Mutating a nanobody against a DUF2097 domain-containing protein

Target, a DUF2097 domain-containing protein from Methanobacteriaceae: MVKKITMDCDEAVEYIRNNVKRFDTLELSYHRVFTPGEVVNVEEYDCEEGKSCRLQVQVESELGNTVELDMEEIKDDLIEIKHVPNGAEGTTVITIEACDSDME

Starting nanobody (VHH): QVQLQESGGGLVQAGGSLRLSCAVSGITISNYHMYWYRQAPGKQRELVAIIFRNGGTNYADSAKGRFTISRDNTKNTVYLQMDNLKPEDTAVYYCNAGRKGQEYWGQGTQVTVSS

Computed backbone of the complex, before any changes:
């Protein structure tokens, strides 16, 4: 079962902060395509305009790089989020529309 | 029957050291990400350190440079070496083993750092 959602980048950060947990499968597309990775830590933090988060994701490969993704640093470049919660049967696919709302 | 048993907590003077152990039975620790968390009274549980399945490590900012996570796969045991302890480190420390589909918690061990 696939749930499809469209949102802007600020809404996408809020989705990740509220819904993404350790051991979820997460794919983020921004300047790089991530193959399915396992969320191994989520850190929420306060920033100037509200709350945001950092993720640590083990990229799906046997050599297993772990990357840190700070949502405030990448949100303007997000294109797509694919999220499978730990233990869930469904996939949520989020398409990110223009974050730099100048409509270019 | 999976068990994670923490030990090595206690009372220590500021500036001192403790080594926590998490003895694990029922699973093989190299197949899991292994975590140390801590929770002080009235506070949310917070991450201290991770050793990933592949052996890489990561630390919370409050632990960097003072704490070292390690594991001994032949003893199926995870360790947290805590040096230069501060009163702010006072908490119950929990061992956690996790991966997609499976998660296990220890009962916790109390660490108290006095000035």
């Amino acid at each position: 079962m696939v749930k499809k959602i469209t949102m802007d980048c600020d809404e996408a950060v809020e989705y990740i902060r509220n819904n993404v947990k350790r051991f979820d499968t997460l794919e983020l597309s921004y300047h790089r395509v991530f193959t399915p990775g396992e969320v191994v830590n989520v850190e929420e933090y306060d920033c100037e305009e509200g709350k945001s988060c950092r993720l640590q994701v083990q990229v799906e490969s046997e050599l297993g790089n772990t990357v840190e993704l700070d949502m405030e640093e990448i949100k303007d470049d997000l294109i797509e989020i694919k999220h499978v919660p730990n233990g869930a049967e469904g996939t949520t696919v989020i398409t990110i529309e223009a974050c730099d709302s100048d409509m270019e | 029957q999976v068990q994670l048993q923490e030990s090595g907590g206690g009372l220590v003077q500021a500036g001192g050291s403790l080594r926590l152990s998490c003895a694990v039975s029922g699973i093989t620790i190299s197949n899991y990400h292994m975590y140390w968390y801590r929770q002080a009274p009235g506070k949310q549980r917070e991450l201290v350190a991770i050793i990933f399945r592949n052996g890489g490590t990561n630390y919370a900012d409050s632990a960097k440079g003072r704490f070292t996570i390690s594991r001994d796969n032949t003893k199926n045991t995870v360790y947290l070496q805590m040096d230069n302890l501060k009163p702010e480190d006072t908490a119950v420390y929990y061992c956690n083993a996790g991966r997609k589909g499976q998660e296990y918690w220890g009962q916790g061990t109390q660490v108290t750092v006095s000035s």

The site consisted mostly of target strands, which presented nonpolar Phe23 and Val40 among polar residues such as Thr25, Glu38, Asn41, Gln56, Gln58 and Thr66. Target loops added Arg22, Gly64 and Asn86. Numbering is sequential along each chain, with no antibody scheme. Every structure and binding effect described here is a computational prediction rather than a measurement. Each trial was compared with the baseline, meaning the best design up to that point.

The first trial combined p.Arg53Tyr in CDR2 with p.Gly98Ile in CDR3, and its predicted binding was judged far worse than the baseline's. The binder's Arg53 had formed a salt bridge with target Glu38, while Gly98 only grazed target Phe23. The variant could not be placed reliably on the target. Tyrosine removed a charge and isoleucine added bulk where there had been no side chain, but their effects could not be separated.

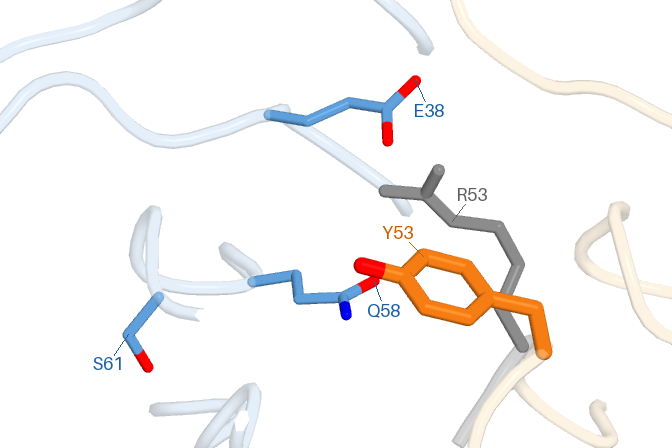
Close-up of p.Arg53Tyr, laid onto the earlier pose near target Glu38, Gln58 and Ser61, with the old side chain gray, the new one orange and target residues blue. Each close-up shows one of several predicted models, with close polar atoms joined by dashes; the text follows the consensus of the predictions, so the two can differ.

Next, p.Glu103Asp in CDR3 was a large step backward in predicted binding. Glu103 had made a salt bridge with target Arg22 and rested against target Phe23, and the variant had no dependable pose. Aspartate keeps the charge but is one methylene shorter, so reach probably mattered as well as charge.

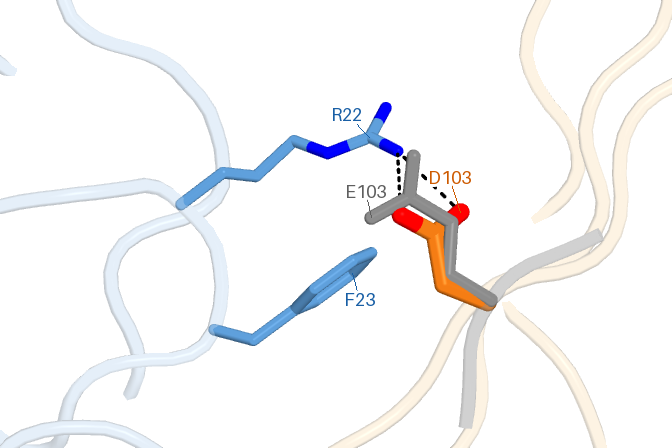
The p.Glu103Asp mutation beside target Arg22 and Phe23.

The model estimated that p.Arg53Ser in CDR2, together with p.Gln102Ser in CDR3, boosted binding. Ser53 gave up the salt bridge to target Glu38 and made no lasting contact, and position 102 had none before or after. Elsewhere, the binder's His33 gained packing against target Phe23. Smaller side chains may have let the loops settle closer, though neither mutation could be credited alone. The salt bridge was evidently dispensable here, and both serines were carried forward.

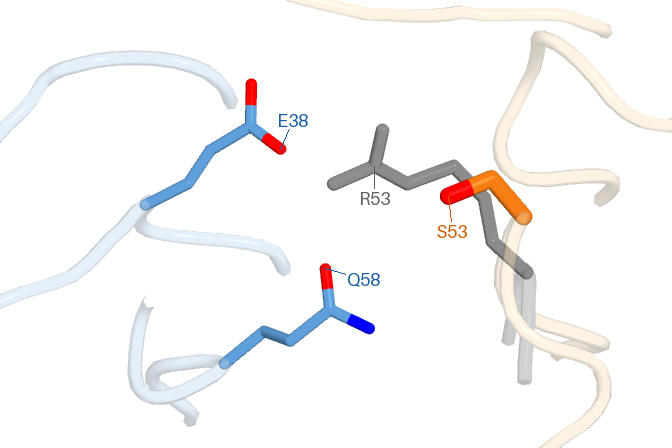
The p.Arg53Ser mutation with target Glu38 and Gln58.

The CDR3 variant p.Lys100Pro was predicted to be strongly affinity-lowering. Lys100 had hydrogen-bonded to target Thr25 and the backbones of target Phe23 and Val84, packed against target Asn86, and bonded to target Glu38 through its own backbone. No convincing pose emerged with proline. It has neither lysine's amino group nor a backbone NH, and it constrains the loop, any of which could have contributed.

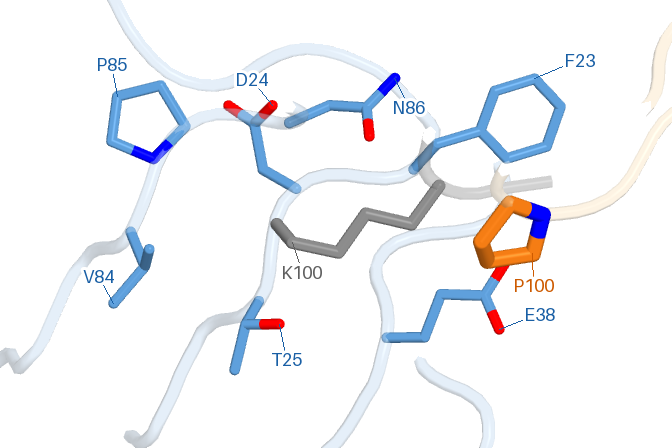
The p.Lys100Pro mutation among target Phe23, Thr25, Glu38, Val84 and Asn86.

When p.Arg99Met and p.Gly101Thr, both in CDR3, were assessed together, predicted binding was worse. Arg99 had only brushed target Phe23, Glu38 and Asn86, while Gly101 made a backbone hydrogen bond to that same Asn86. The variant's placement was uncertain. Threonine may have disfavored a backbone shape open to glycine, but the loss of arginine could also have been responsible.

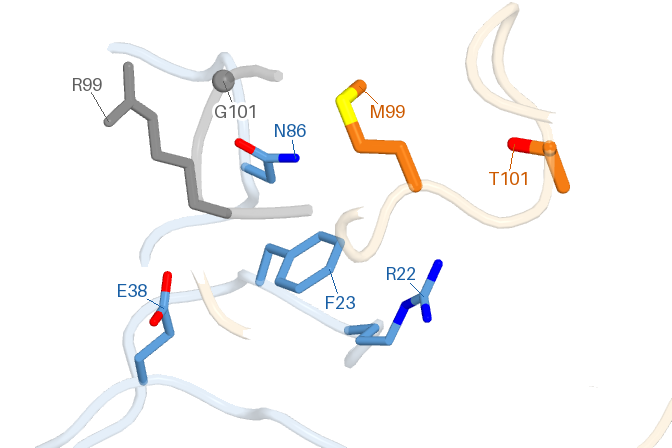
The p.Arg99Met and p.Gly101Thr mutations laid onto the earlier pose, with target Arg22, Phe23, Glu38 and Asn86.

Pairing p.His33Tyr in CDR1 with p.Phe52Leu in CDR2 was a predicted improvement over the baseline. Tyr33 kept histidine's hydrogen bond to target Glu38 and its packing on target Phe23 and Val40, and added packing on target Glu38 and Gln58. Leu52 still lay against target Val40 and Thr66 but no longer against Gln58, and the binder's Ile50 now reached Val40 too. One reading is that the smaller residue at 52 made room for the larger ring at 33. Both mutations joined the baseline.

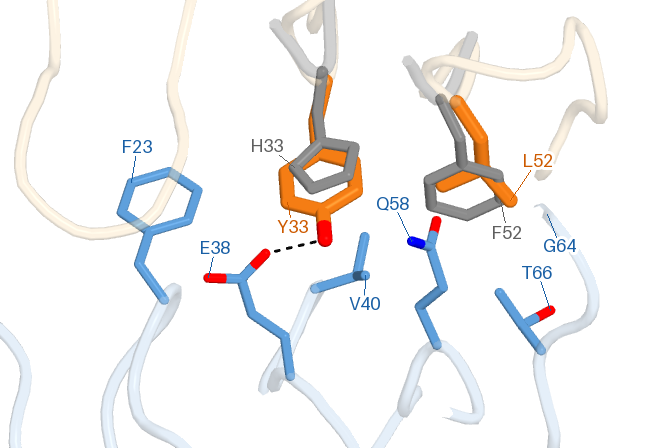
The p.His33Tyr and p.Phe52Leu mutations with target Phe23, Glu38, Val40, Gln58 and Thr66.

By the model's estimate, p.Arg99Tyr in CDR3 diminished binding sharply. Arg99 had made only glancing contact with target Phe23 and Glu38, yet the tyrosine variant found no reliable pose. Such light contacts did not explain so large an effect.

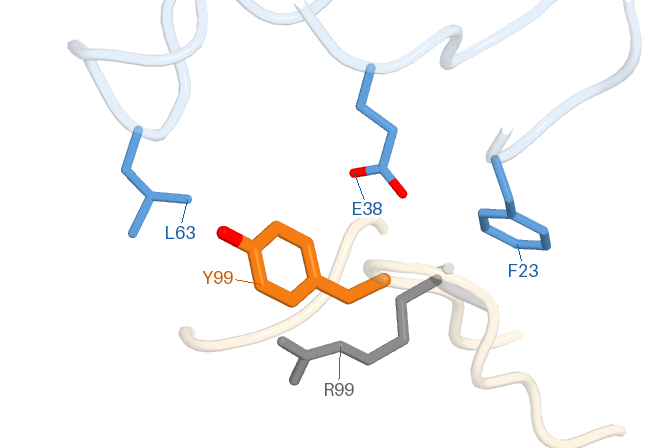
The p.Arg99Tyr mutation near target Phe23, Glu38 and Leu63.

In CDR2, p.Asn58Ile came out as affinity-enhancing in the prediction. The binder's Asn58 had hydrogen-bonded to target Gln56, and isoleucine packed against that residue instead. Glutamine has methylene groups that a nonpolar side chain can cover, and this may have been worth more than a hydrogen bond competing with water. Ile58 was carried forward.

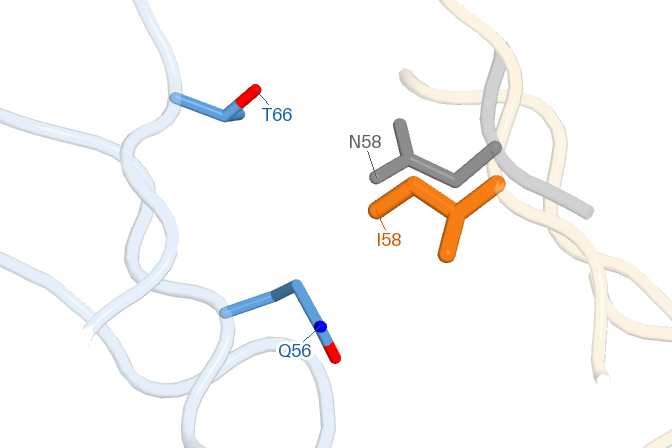
The p.Asn58Ile mutation beside target Gln56 and Thr66.

The p.Arg99Tyr mutation was then tried on the baseline containing Ile58, and its computed binding was judged far worse. This time there was a pose to inspect. Tyr99 skimmed target Phe23 and Glu38 as arginine had, but the neighboring binder residue, Lys100, lost its hydrogen bond to the Phe23 backbone. That suggested position 99 acted indirectly, by helping to position CDR3.

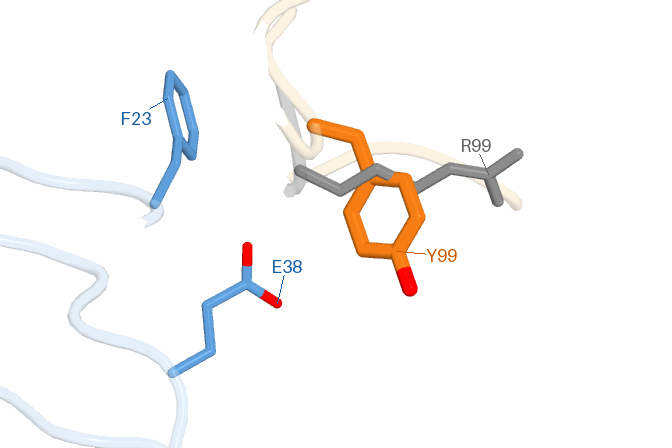
The p.Arg99Tyr mutation with target Phe23 and Glu38.

The double reversion p.Tyr33His and p.Leu52Phe was a large step backward in modelled binding. His33 retained only the packing on target Val40, losing tyrosine's contacts with target Phe23, Glu38 and Gln58, including the hydrogen bond. Phe52 touched target Val40 and Thr66 just as leucine had, while the binder's Ile50 lost Val40. The contacts pointed toward position 33, although the two mutations again came as a pair.

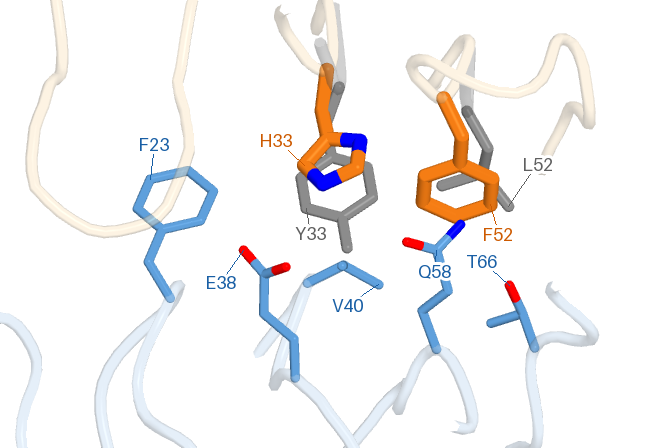
The p.Tyr33His and p.Leu52Phe mutations with target Phe23, Glu38, Val40, Gln58 and Thr66.

The model estimated that p.Tyr35Val in CDR1 plus p.Ile50Gln in CDR2 greatly diminished binding. Tyr35 had packed on target Arg22 and Phe23 and hydrogen-bonded to the backbone of target Val40, while Ile50 covered target Val40 and Asn41. The variant could not be positioned with confidence. Valine lacks tyrosine's reach and hydroxyl, and glutamine is polar where isoleucine is greasy, so either could have undermined the patch around Val40.

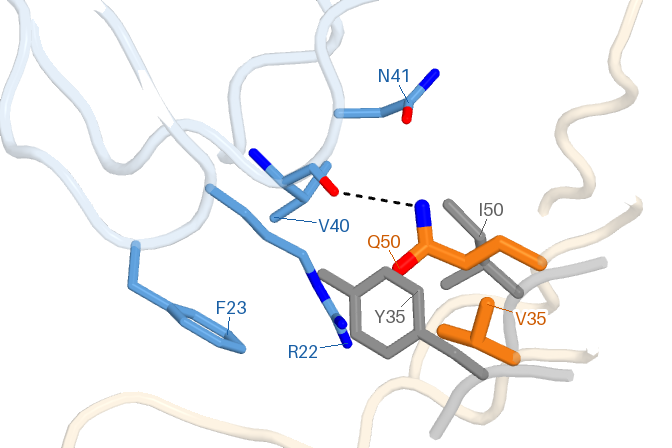
The p.Tyr35Val and p.Ile50Gln mutations with target Arg22, Phe23, Val40 and Asn41.

The variant with p.Tyr33Phe and p.Arg99Gln was predicted to be affinity-lowering. Phe33 preserved all of tyrosine's packing but, lacking the hydroxyl, lost the hydrogen bond to target Glu38. Gln99 grazed target Phe23 and Glu38 as arginine had. The missing bond was a plausible cause, but position 99 had already proved sensitive without making much contact, so the hydroxyl's value was not isolated.

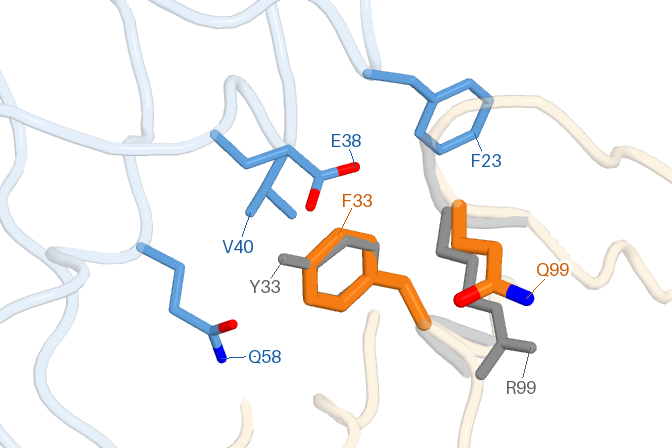
The p.Tyr33Phe and p.Arg99Gln mutations with target Phe23, Glu38, Val40 and Gln58.

Set against the baseline, p.Gly98Tyr in CDR3 was judged far worse in predicted binding. Gly98 had lain just within reach of target Phe23, and the variant had no trustworthy pose. A large ring may not have fitted there, or the loop may have needed glycine's flexibility. Either would also fit the first trial, which included isoleucine at this position.

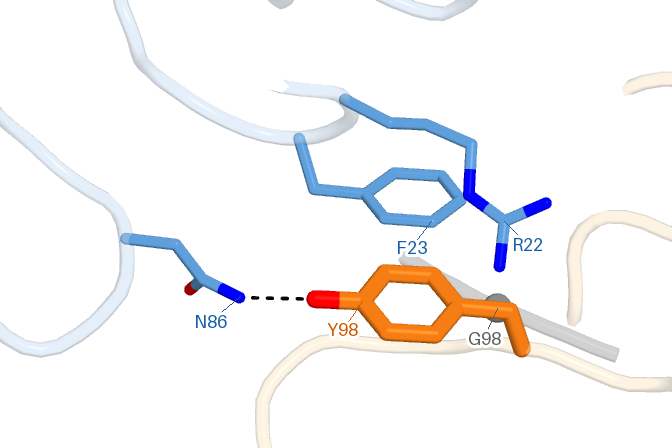
The p.Gly98Tyr mutation near target Arg22, Phe23 and Asn86.

Together, p.Leu52Tyr and p.Lys100Tyr were a major setback in computed binding. Leu52 had packed on target Val40 and Thr66, and Lys100 had bonded to target Phe23, Thr25, Glu38 and Val84. The model could not settle on a pose. A rigid ring seemed a poor substitute for lysine's flexible, amine-tipped chain, though crowding at 52 may have contributed.

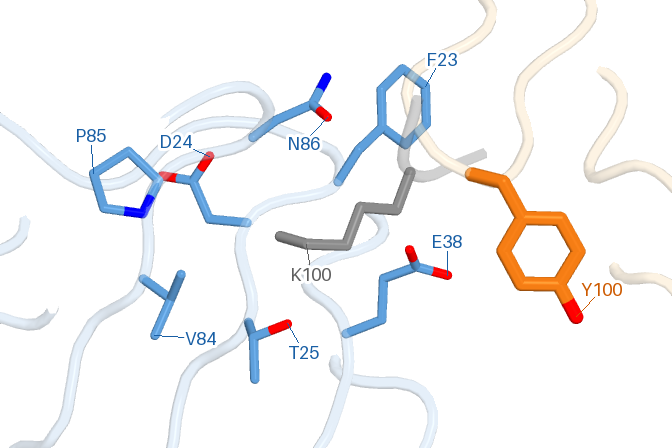
The p.Lys100Tyr mutation laid onto the earlier pose, with target Phe23, Thr25, Glu38, Val84 and Asn86.

On its own, p.Lys100Leu was estimated to diminish binding severely, and it left no reliable pose. Unlike proline, leucine keeps the backbone NH available for target Glu38, but its side chain cannot hydrogen-bond to target Thr25 or the backbones of target Phe23 and Val84. This suggested that the lysine side chain itself mattered, most likely through its amino group.

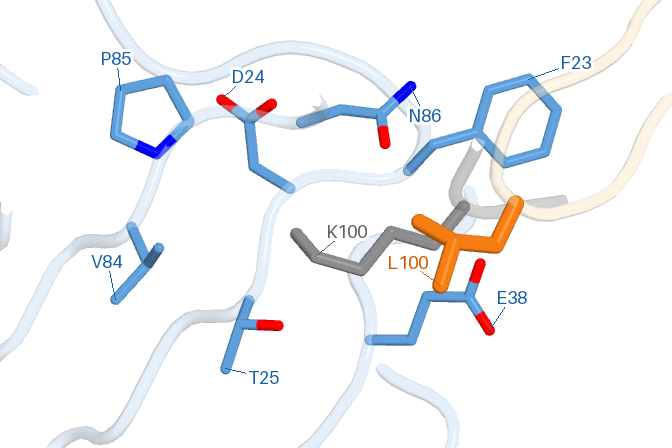
The p.Lys100Leu mutation among target Phe23, Thr25, Glu38, Val84 and Asn86.

The combination of p.Tyr33Asn and p.Ile58Gly was predicted to be strongly affinity-lowering. Tyr33 had spanned target Phe23, Glu38, Val40 and Gln58, and the binder's Ile58 had covered target Gln56. The variant's position on the target was unresolved. Both mutations shrank side chains that provided packing, so lost surface was a likely reason, with the share of each unknown.

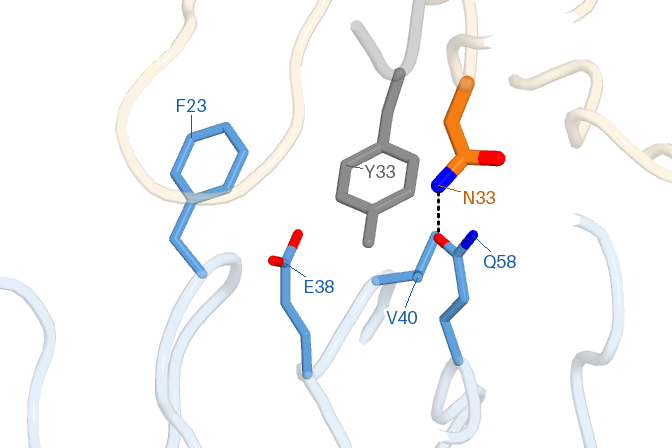
The p.Tyr33Asn mutation with target Phe23, Glu38, Val40 and Gln58.

With p.Arg99Glu, predicted binding was judged worse than the baseline's. Glu99 brushed target Phe23 and Asn86, where arginine had brushed Phe23 and Glu38. The binder's Ile58 gained packing on target Thr66, but framework Tyr37 lost its packing on target Arg22, and Ile50 lost target Val40 and Asn41. A negative charge near target Glu38 may have shifted the pose. Neutral replacements had also fared poorly, which suggested that arginine supplied something useful, perhaps its charge or support for the loop.

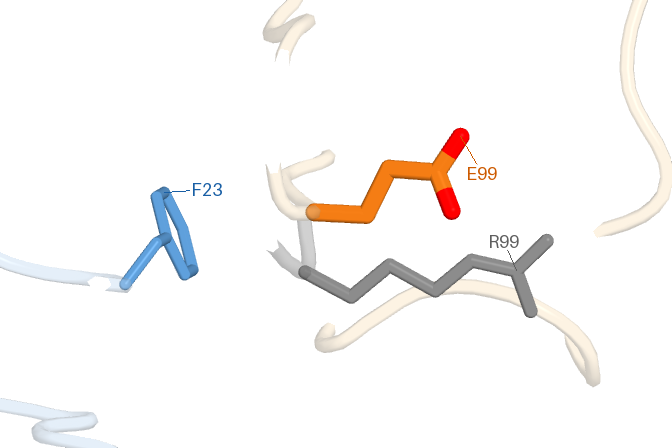
The p.Arg99Glu mutation beside target Phe23.

The best design overall was the baseline reached with p.Asn58Ile, which also carried p.His33Tyr, p.Phe52Leu, p.Arg53Ser and p.Gln102Ser. Its predicted binding was far better than the starting design's, although the modelled interface was only moderately confident.

Final nanobody: QVQLQESGGGLVQAGGSLRLSCAVSGITISNYYMYWYRQAPGKQRELVAIILSNGGTIYADSAKGRFTISRDNTKNTVYLQMDNLKPEDTAVYYCNAGRKGSEYWGQGTQVTVSS

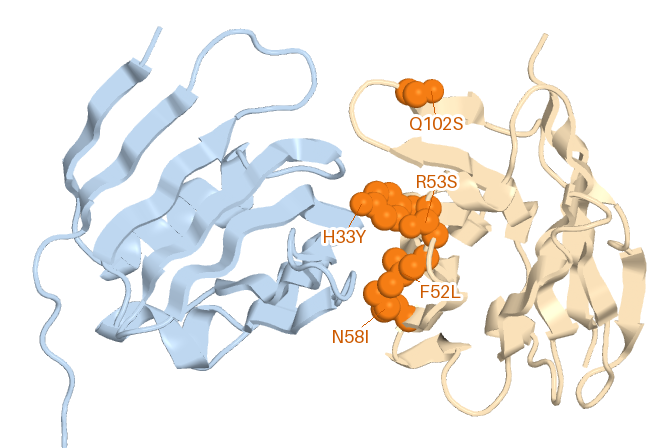
The whole final complex, with the target pale blue, the binder pale orange and the side chains that differ from the start as orange spheres.

For this target, the predictions favored covering its Phe23 and Val40 with aromatic and aliphatic side chains: binder Tyr33 and Tyr35, each also making a hydrogen bond, alongside Ile50 and Leu52. Much of that evidence came from paired mutations. The one isolated gain was nonpolar Ile58 against target Gln56, while small serines sufficed at binder positions 53 and 102.

Around that packing, the predictions favored binder Lys100 for its hydrogen bonds to target Thr25 and nearby backbone, and full-length Glu103 for target Arg22. Binder Tyr37 and Asn96 also bonded to that arginine, and Asn54 to the backbone of target Gly64, but these went untested, as did the like-charge approach of binder Asp61 to target Glu43. What the predictions advised against was shrinking the main packing residues, shortening Glu103, or disturbing the binder's CDR3 stretch of Gly98, Arg99, Lys100 and Gly101, where every variant tried lost ground, even at positions that made little contact with the target.